# Reading a nanobody's grip on a ubiquitin-like fold

## The surface under the binder

Picture the patch of target that the binder covers. Strands supply I7, L8, G11, I53, V77, H79 and V81, a mostly greasy floor with one histidine in it. Loops add V9 and S10 on one side, Q55, G56, R57 and F58 on another, and the positive charge of R83. The target is a ubiquitin-like domain-containing protein from Bilateria, and the sequence shown may be one domain of it.

Target sequence: QINLKLILVSGKTKEFLFYPSDCVGVITQHVYENWPSGWSDEVLPPRNILRLIYQGRFLHGNVTLGALHLHPGSTTVMHLVMREQLPEPNYQGLV

The binder is a nanobody, a single antibody domain that reaches out with three loops, CDR1 to CDR3. Residues are numbered straight along each chain, not by an antibody scheme.

Starting binder: EVQLVESGGGVVQPGGSLRLSCVASRIGVILELVAWYRQTPGNQRDWLATINRGSIAIYADSVKGRFTVSRDNAKNTVYLQMNSLRPEDTALYYCRDEIKEYWGQGTLVTVSS

Co-folded model of the target and the binder:
Amino acid sequence: QINLKLILVSGKTKEFLFYPSDCVGVITQHVYENWPSGWSDEVLPPRNILRLIYQGRFLHGNVTLGALHLHPGSTTVMHLVMREQLPEPNYQGLV
Amino acid sequence: EVQLVESGGGVVQPGGSLRLSCVASRIGVILELVAWYRQTPGNQRDWLATINRGSIAIYADSVKGRFTVSRDNAKNTVYLQMNSLRPEDTALYYCRDEIKEYWGQGTLVTVSS
Repeated sequence: QINLKLILVSGKTKEFLFYPSDCVGVITQHVYENWPSGWSDEVLPPRNILRLIYQGRFLHGNVTLGALHLHPGSTTVMHLVMREQLPEPNYQGLV
Repeated sequence: EVQLVESGGGVVQPGGSLRLSCVASRIGVILELVAWYRQTPGNQRDWLATINRGSIAIYADSVKGRFTVSRDNAKNTVYLQMNSLRPEDTALYYCRDEIKEYWGQGTLVTVSS
């Protein structure tokens, strides 16, 4: 499994385990539906607008963790932000 | 167009220190969630540290204890203090505001004897 450490705008962090076959869309939906208790004071919008940033780029929802060649046993950091629209996708899907 | 401007890079001996700065190119731009990255030719960018508007900082394990990120909100400037530098820290260092999506052009740090 892949260990993701997600960093919020507030500076709070939480680690999650996912499989290489999990895409970004599944990951953000899982986090939205299983909002950590330590994040209870965050304002969670009424619909899922969570986005992941990896290496300074937004990830498209259909990108899998396996496509990013992440290493099991080490922690990968991503920023988790709330954004209704993503920037143009021409660089995001090719990480 | 708003850009970030990194400065403070240079050549330093192993064990030395450098302080990098990151500032927006326009007055009035407030930096929200600033991350420092570094990159060597042919490699992916490595995340180093992140600091939010309230000065809460988070570090990569590889630099924890040697690097400190800070900010001065009066100057709207984010700093990366790098201590105990090693040859493997040689890289082009970038800052990015993850919320506003601003990048800098980078500042080169070379650690060599």

In the starting model, binder L33 (CDR1) lies against target V9 and H79. In CDR2, T50 hydrogen-bonds to H79, N52 to the backbone of V9 and S10, and I56 and I58 cover the I7 to T13 stretch. In CDR3, I99 meets V9 and V81, while E101 forms a salt bridge with R83. Framework residues Y37, Q44 and R45 hold the Q55 to G56 turn.

Every structure and every outcome here is computed, and no experiment has yet checked any of them. In each round, one edit is made to the template, the best design so far, and replaces it only if predicted to bind better.

## CDR2 along the I7 strand

Does I56->L, in CDR2, make the binder stick better to the target?

Result: no, binding is predicted to be far worse, and the template keeps I56. Isoleucine rests against target G11. With leucine, the model finds no docking it can trust, so there are no new contacts to read. The two side chains are equally greasy and similar in size, and the contacts don't explain so large a drop.

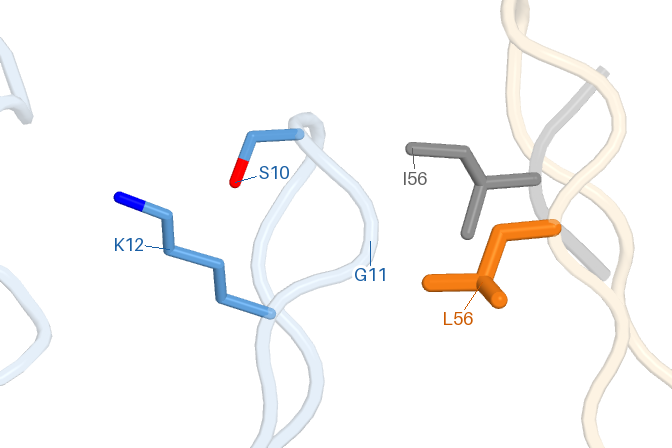
I56->L near target S10, G11 and K12, with the old side chain in gray, the new one in orange and the target in blue. These views use one predicted model apiece and draw its polar contacts as dashes; the text counts only contacts that most of the models share.

Does the I58->D variant, also in CDR2, outperform the template at binding?

Result: yes, it is predicted to outperform it by a wide margin, and D58 joins the template. I58 touched I7, G11 and T13; D58 sits against V77 instead. The whole binder also shifts: W47 leaves I7 and V77 for Q55 and G56, L33 lets go of V9, and N52 now bonds to the backbone of L8. An acid beside a valine is no obvious match, so the gain probably belongs to the new pose as a whole.

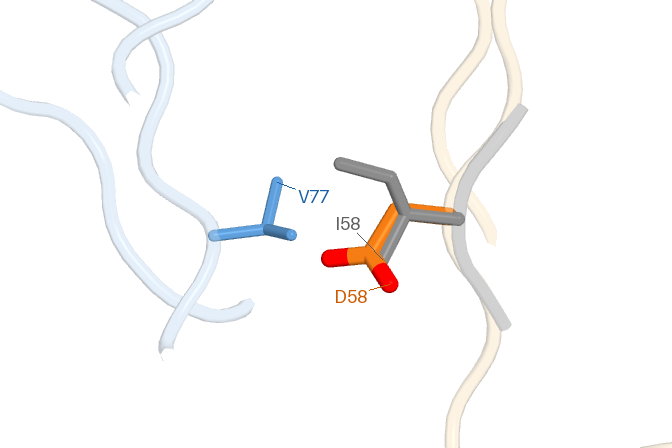
I58->D near target V77, with the old binder laid onto the new pose.

What does D58->G do to the strength of the complex?

Result: it weakens it severely, the model predicts, and D58 stays. Glycine has no side chain to put against V77, and the predicted docking becomes unreliable. Perhaps the new pose needs the aspartate to hold it, though the contacts alone can't prove that.

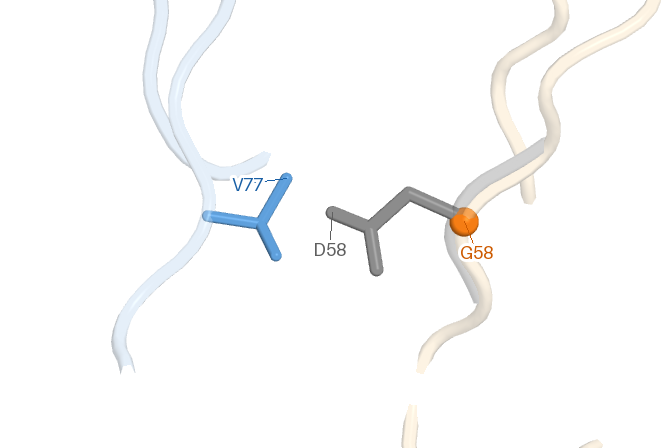
D58->G near target V77, with the variant laid onto the earlier design's pose.

## Around the V9 loop

How would you categorise N52->T, in CDR2: affinity-enhancing, affinity-reducing or affinity-neutral?

Result: affinity-enhancing, by prediction, and T52 enters the template. N52 hydrogen-bonded to H79 and to the backbone of L8, and touched V9. T52 keeps only V9. Nearby, R53 gains contact with V9, while E101 loses F58. Fewer hydrogen bonds, yet a better prediction: a likely reason is that threonine, smaller and less polar, suits the greasy V9 better.

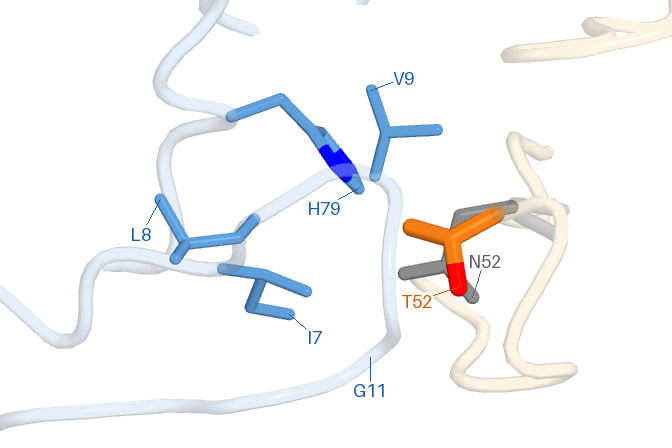
N52->T near target I7, L8, V9, G11 and H79.

Could I trouble you to assess whether T52->W turns this into a better or a worse binder?

Result: a much worse binder, according to the model, so T52 stays. Threonine's contact is with V9, and tryptophan is greasy enough for that neighbour. It is also far larger, and the model can't place the complex with any confidence. Size is the likely problem.

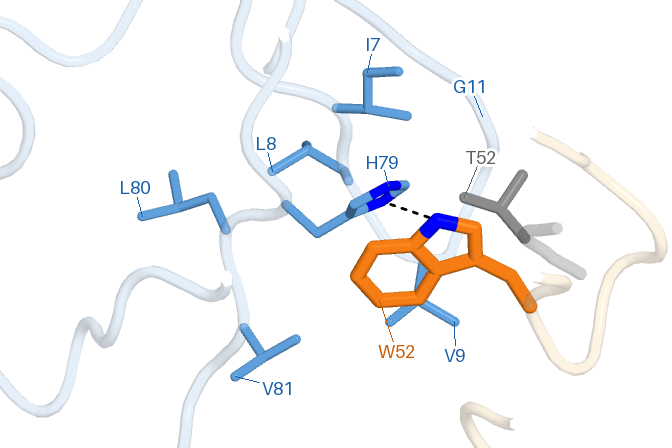
T52->W near target I7, L8, V9, G11, H79, L80 and V81.

Does E32->D, in CDR1, make the binder stick better to the target?

Result: no, binding is predicted to be worse, and E32 stays. Both side chains carry the same negative charge, but aspartate is shorter. E32 lies along V9, while D32 has only a marginal contact with it. Lost reach is the plausible cause.

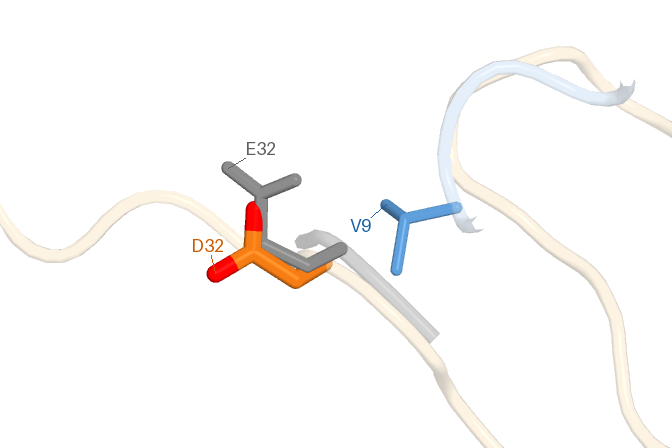
E32->D near target V9.

Does the G54->R variant, in CDR2, outperform the template?

Result: no, it is predicted to underperform badly, and G54 stays. G54 pairs with V9 backbone to backbone, with no side chain involved. Arginine is long and charged, and with it the predicted docking falls apart. There may simply be no room for a side chain this large.

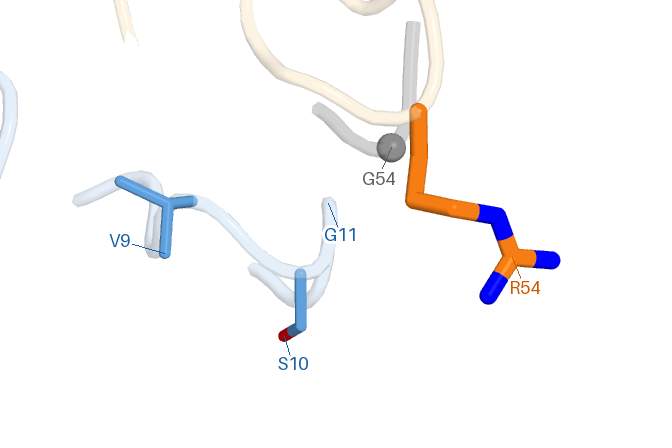
G54->R near target V9, S10 and G11.

What does T50->Y, at the start of CDR2, do to the strength of the complex?

Result: it is predicted to weaken it greatly, and T50 stays. Threonine sits against H79. An aromatic ring might seem a good partner for histidine, but the model gives no dependable pose for Y50. The likeliest objection is bulk.

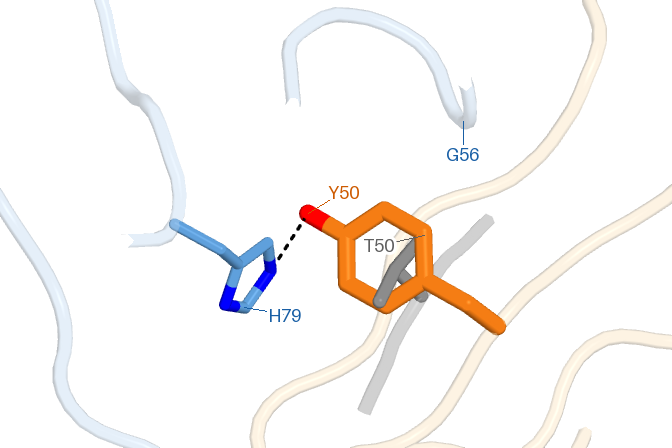
T50->Y near target G56 and H79.

## CDR3 over I53 and F58

How would you categorise E98->M, in CDR3: affinity-enhancing, affinity-reducing or affinity-neutral?

Result: affinity-enhancing, by prediction, and M98 joins the template. E98 made only light contact with I53, G56, R57 and F58. M98 settles firmly against I53, G56 and F58, and its backbone hydrogen-bonds to R83. Next door, I99 gains V9. An uncharged, greasy side chain probably suits I53 and F58 better than a charged one.

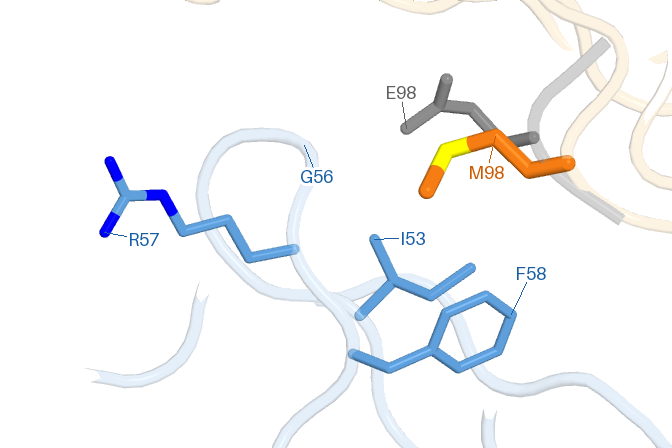
E98->M near target I53, G56, R57 and F58.

## From V77 to H79

Could I trouble you to assess whether D58->E, in CDR2, turns this into a better or a worse binder?

Result: a worse binder, the model expects, and D58 stays. The charge is unchanged and the side chain is longer. E58 keeps V77 and even adds a hydrogen bond to H79, so the contacts don't account for the loss. An extra bond on the list is no guarantee of a better prediction.

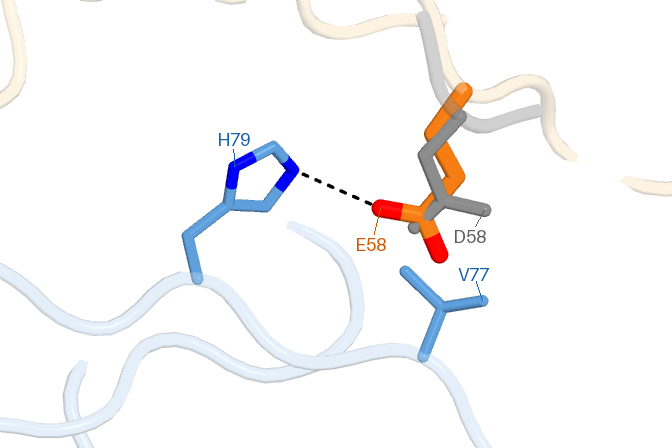
D58->E near target V77 and H79.

Does L33->Y, in CDR1, make the binder stick better to the target?

Result: no, binding is predicted to be far worse, and L33 stays. Leucine touches H79. Tyrosine touches I53, H79 and V81 and hydrogen-bonds to H79, while T52 and D58 each gain a hydrogen bond as well. Against all that, T50 loses H79. The contact list points the wrong way here; the larger, more polar side chain may carry a cost it doesn't show.

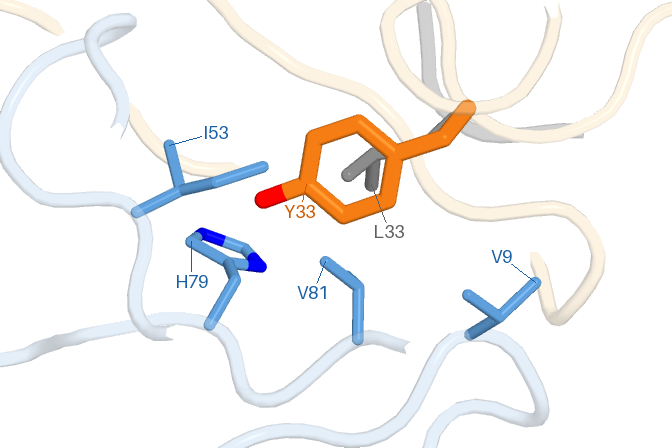
L33->Y near target V9, I53, H79 and V81.

## CDR2 from S10 to K5

Does the G54->H variant outperform the template?

Result: no, it is predicted to fall far short, and G54 stays. The backbone pairing with V9 disappears. In its place, H54 touches S10 and hydrogen-bonds to that residue's backbone. The new bond doesn't seem to repay the lost one.

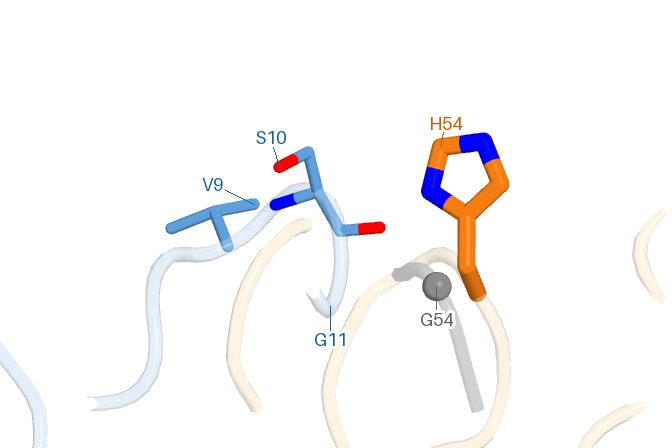
G54->H near target V9, S10 and G11.

What does I56->Y do to the strength of the complex?

Result: nothing notable, by prediction, so the template keeps I56. Isoleucine covers I7 and G11. Tyrosine keeps I7, gives up G11, and reaches K5 and T13, with a hydrogen bond to K5. T52 also gains a bond to the backbone of V9. The gains and losses appear to balance.

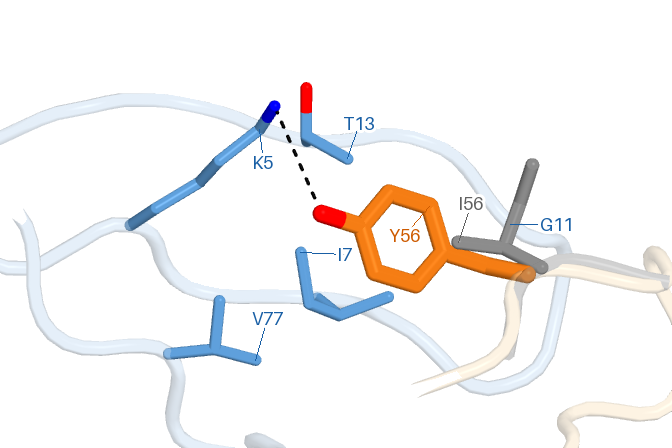
I56->Y near target K5, I7, G11, T13 and V77.

## CDR3 and its neighbours

How would you categorise M98->W: affinity-enhancing, affinity-reducing or affinity-neutral?

Result: strongly affinity-reducing, by prediction, and M98 stays. Yet W98 shows the same contacts as M98: I53, G56, F58 and the backbone bond to R83. Nothing in that list explains the fall. Tryptophan's extra bulk is a reasonable suspect, no more.

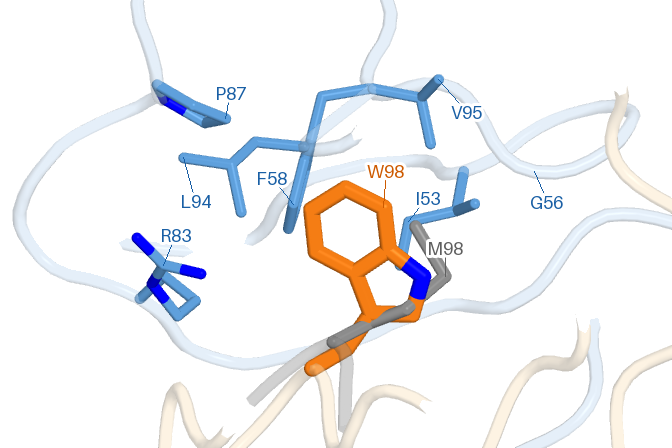
M98->W near target I53, G56, F58, R83, P87, L94 and V95.

## V9 and H79 once more

Could I trouble you to assess whether T52->K turns this into a better or a worse binder?

Result: a much worse binder, in the model's estimate, and T52 stays. Lysine replaces a small side chain beside V9 with a long, positively charged one, and no credible docking comes back. Charge and length both fit poorly against a valine, and this edit can't separate them.

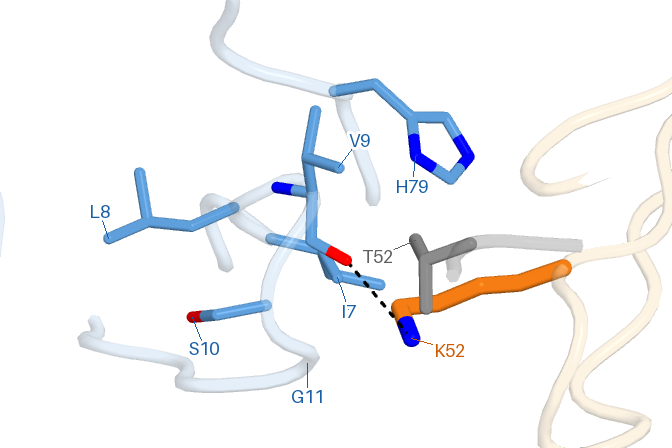
T52->K near target I7, L8, V9, S10, G11 and H79.

Does L33->D make the binder stick better to the target?

Result: no, binding is predicted to be far worse, and L33 stays. Leucine's partner is H79, with I53 and V81 close by. Aspartate is smaller and charged, and the predicted complex loses its definition. A charge facing so greasy a neighbourhood is the likely trouble.

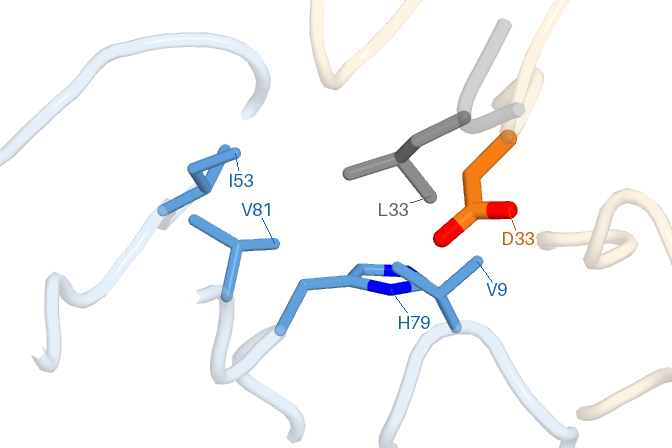
L33->D near target V9, I53, H79 and V81.

Does the G54->E variant outperform the template?

Result: no, it is predicted to underperform, and G54 stays. E54 rests on S10, but the backbone pairing with V9 is gone again. That loss is the probable reason.

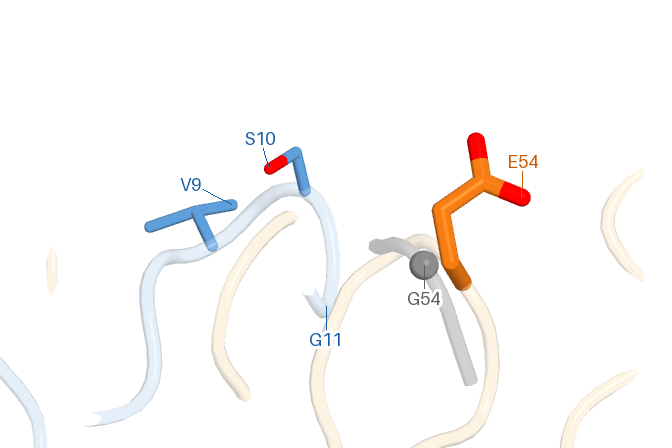
G54->E near target V9, S10 and G11.

What does G54->I do to the strength of the complex?

Result: it is predicted to weaken it greatly, and G54 stays. I54 gains S10 and G11, but the V9 pairing goes, and neighbouring I56 loses G11. A greasy side chain fares no better here than a polar or charged one, which suggests that the trouble lies in having a side chain at all.

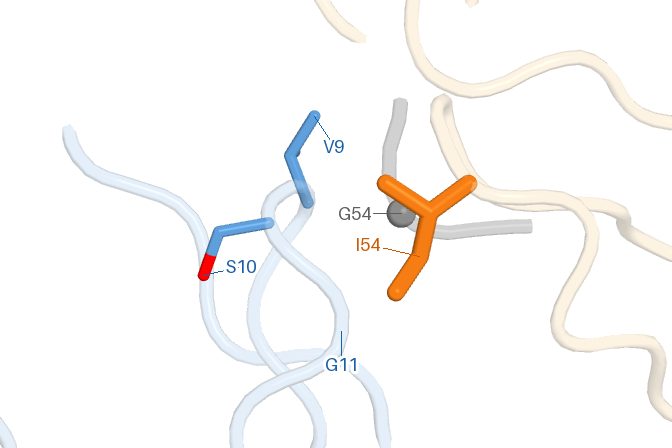
G54->I near target V9, S10 and G11.

How would you categorise T52->N: affinity-enhancing, affinity-reducing or affinity-neutral?

Result: affinity-reducing, by prediction, and T52 stays. Asparagine keeps V9 and recovers its hydrogen bond to the backbone of L8, while D58 gains one to H79. The prediction still drops. This agrees with the earlier N52->T edit, now with M98 in place: the less polar side chain seems to suit V9 better.

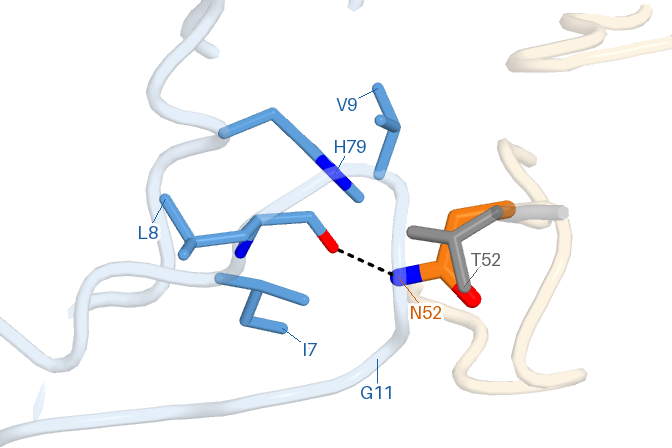
T52->N near target I7, L8, V9, G11 and H79.

## The design that remains

The best design overall is the starting binder with I58->D, N52->T and E98->M. It is predicted to bind far better than the start, in a confidently modelled pose.

Final binder: EVQLVESGGGVVQPGGSLRLSCVASRIGVILELVAWYRQTPGNQRDWLATITRGSIADYADSVKGRFTVSRDNAKNTVYLQMNSLRPEDTALYYCRDMIKEYWGQGTLVTVSS

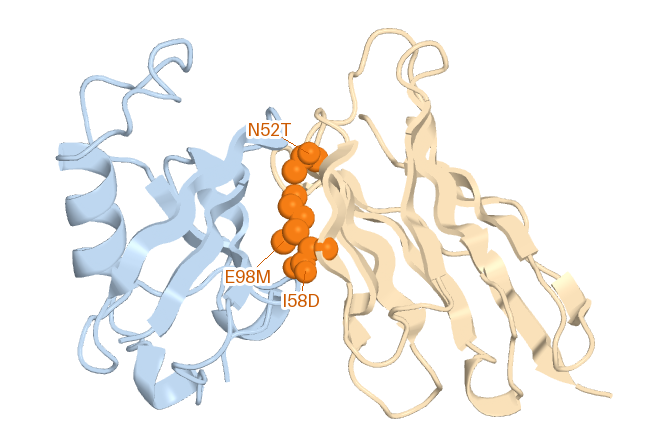
The whole final complex, with the target in pale blue, the binder in pale orange and the side chains that differ from the start as orange spheres.

## What this target wants from a binder

The predictions favor a small, mildly polar threonine at 52, against V9; asparagine, lysine and tryptophan all do worse. At 54 they favor glycine, whose backbone pairs with V9. Arginine, histidine, glutamate and isoleucine all lose ground there, so avoid any side chain.

Near H79, they favor leucine at 33 over tyrosine or aspartate, and threonine at 50 over tyrosine, the only alternative tried. At 32, glutamate's reach to V9 beats the shorter aspartate.

Over I53 and F58, position 98 wants a greasy, flexible side chain: methionine beats both charged glutamate and bulky tryptophan. At 58, aspartate beats isoleucine, glycine and glutamate, but its arrival came with a shift of the whole pose, so its own share of the gain is unclear. Position 56 takes isoleucine or tyrosine about equally. Leucine failed there, but only in the starting design, before that shift.

Other contacts in the final model were never varied: Y37 and W47 at the Q55 to G56 turn, I99 against V9 and V81, and E101 in its salt bridge with R83. They look worth keeping, but that is untested even by prediction.

Above all, don't simply count contacts. Several edits added hydrogen bonds and were still predicted to bind worse. What the predictions favor is a side chain of the right size and polarity for its place.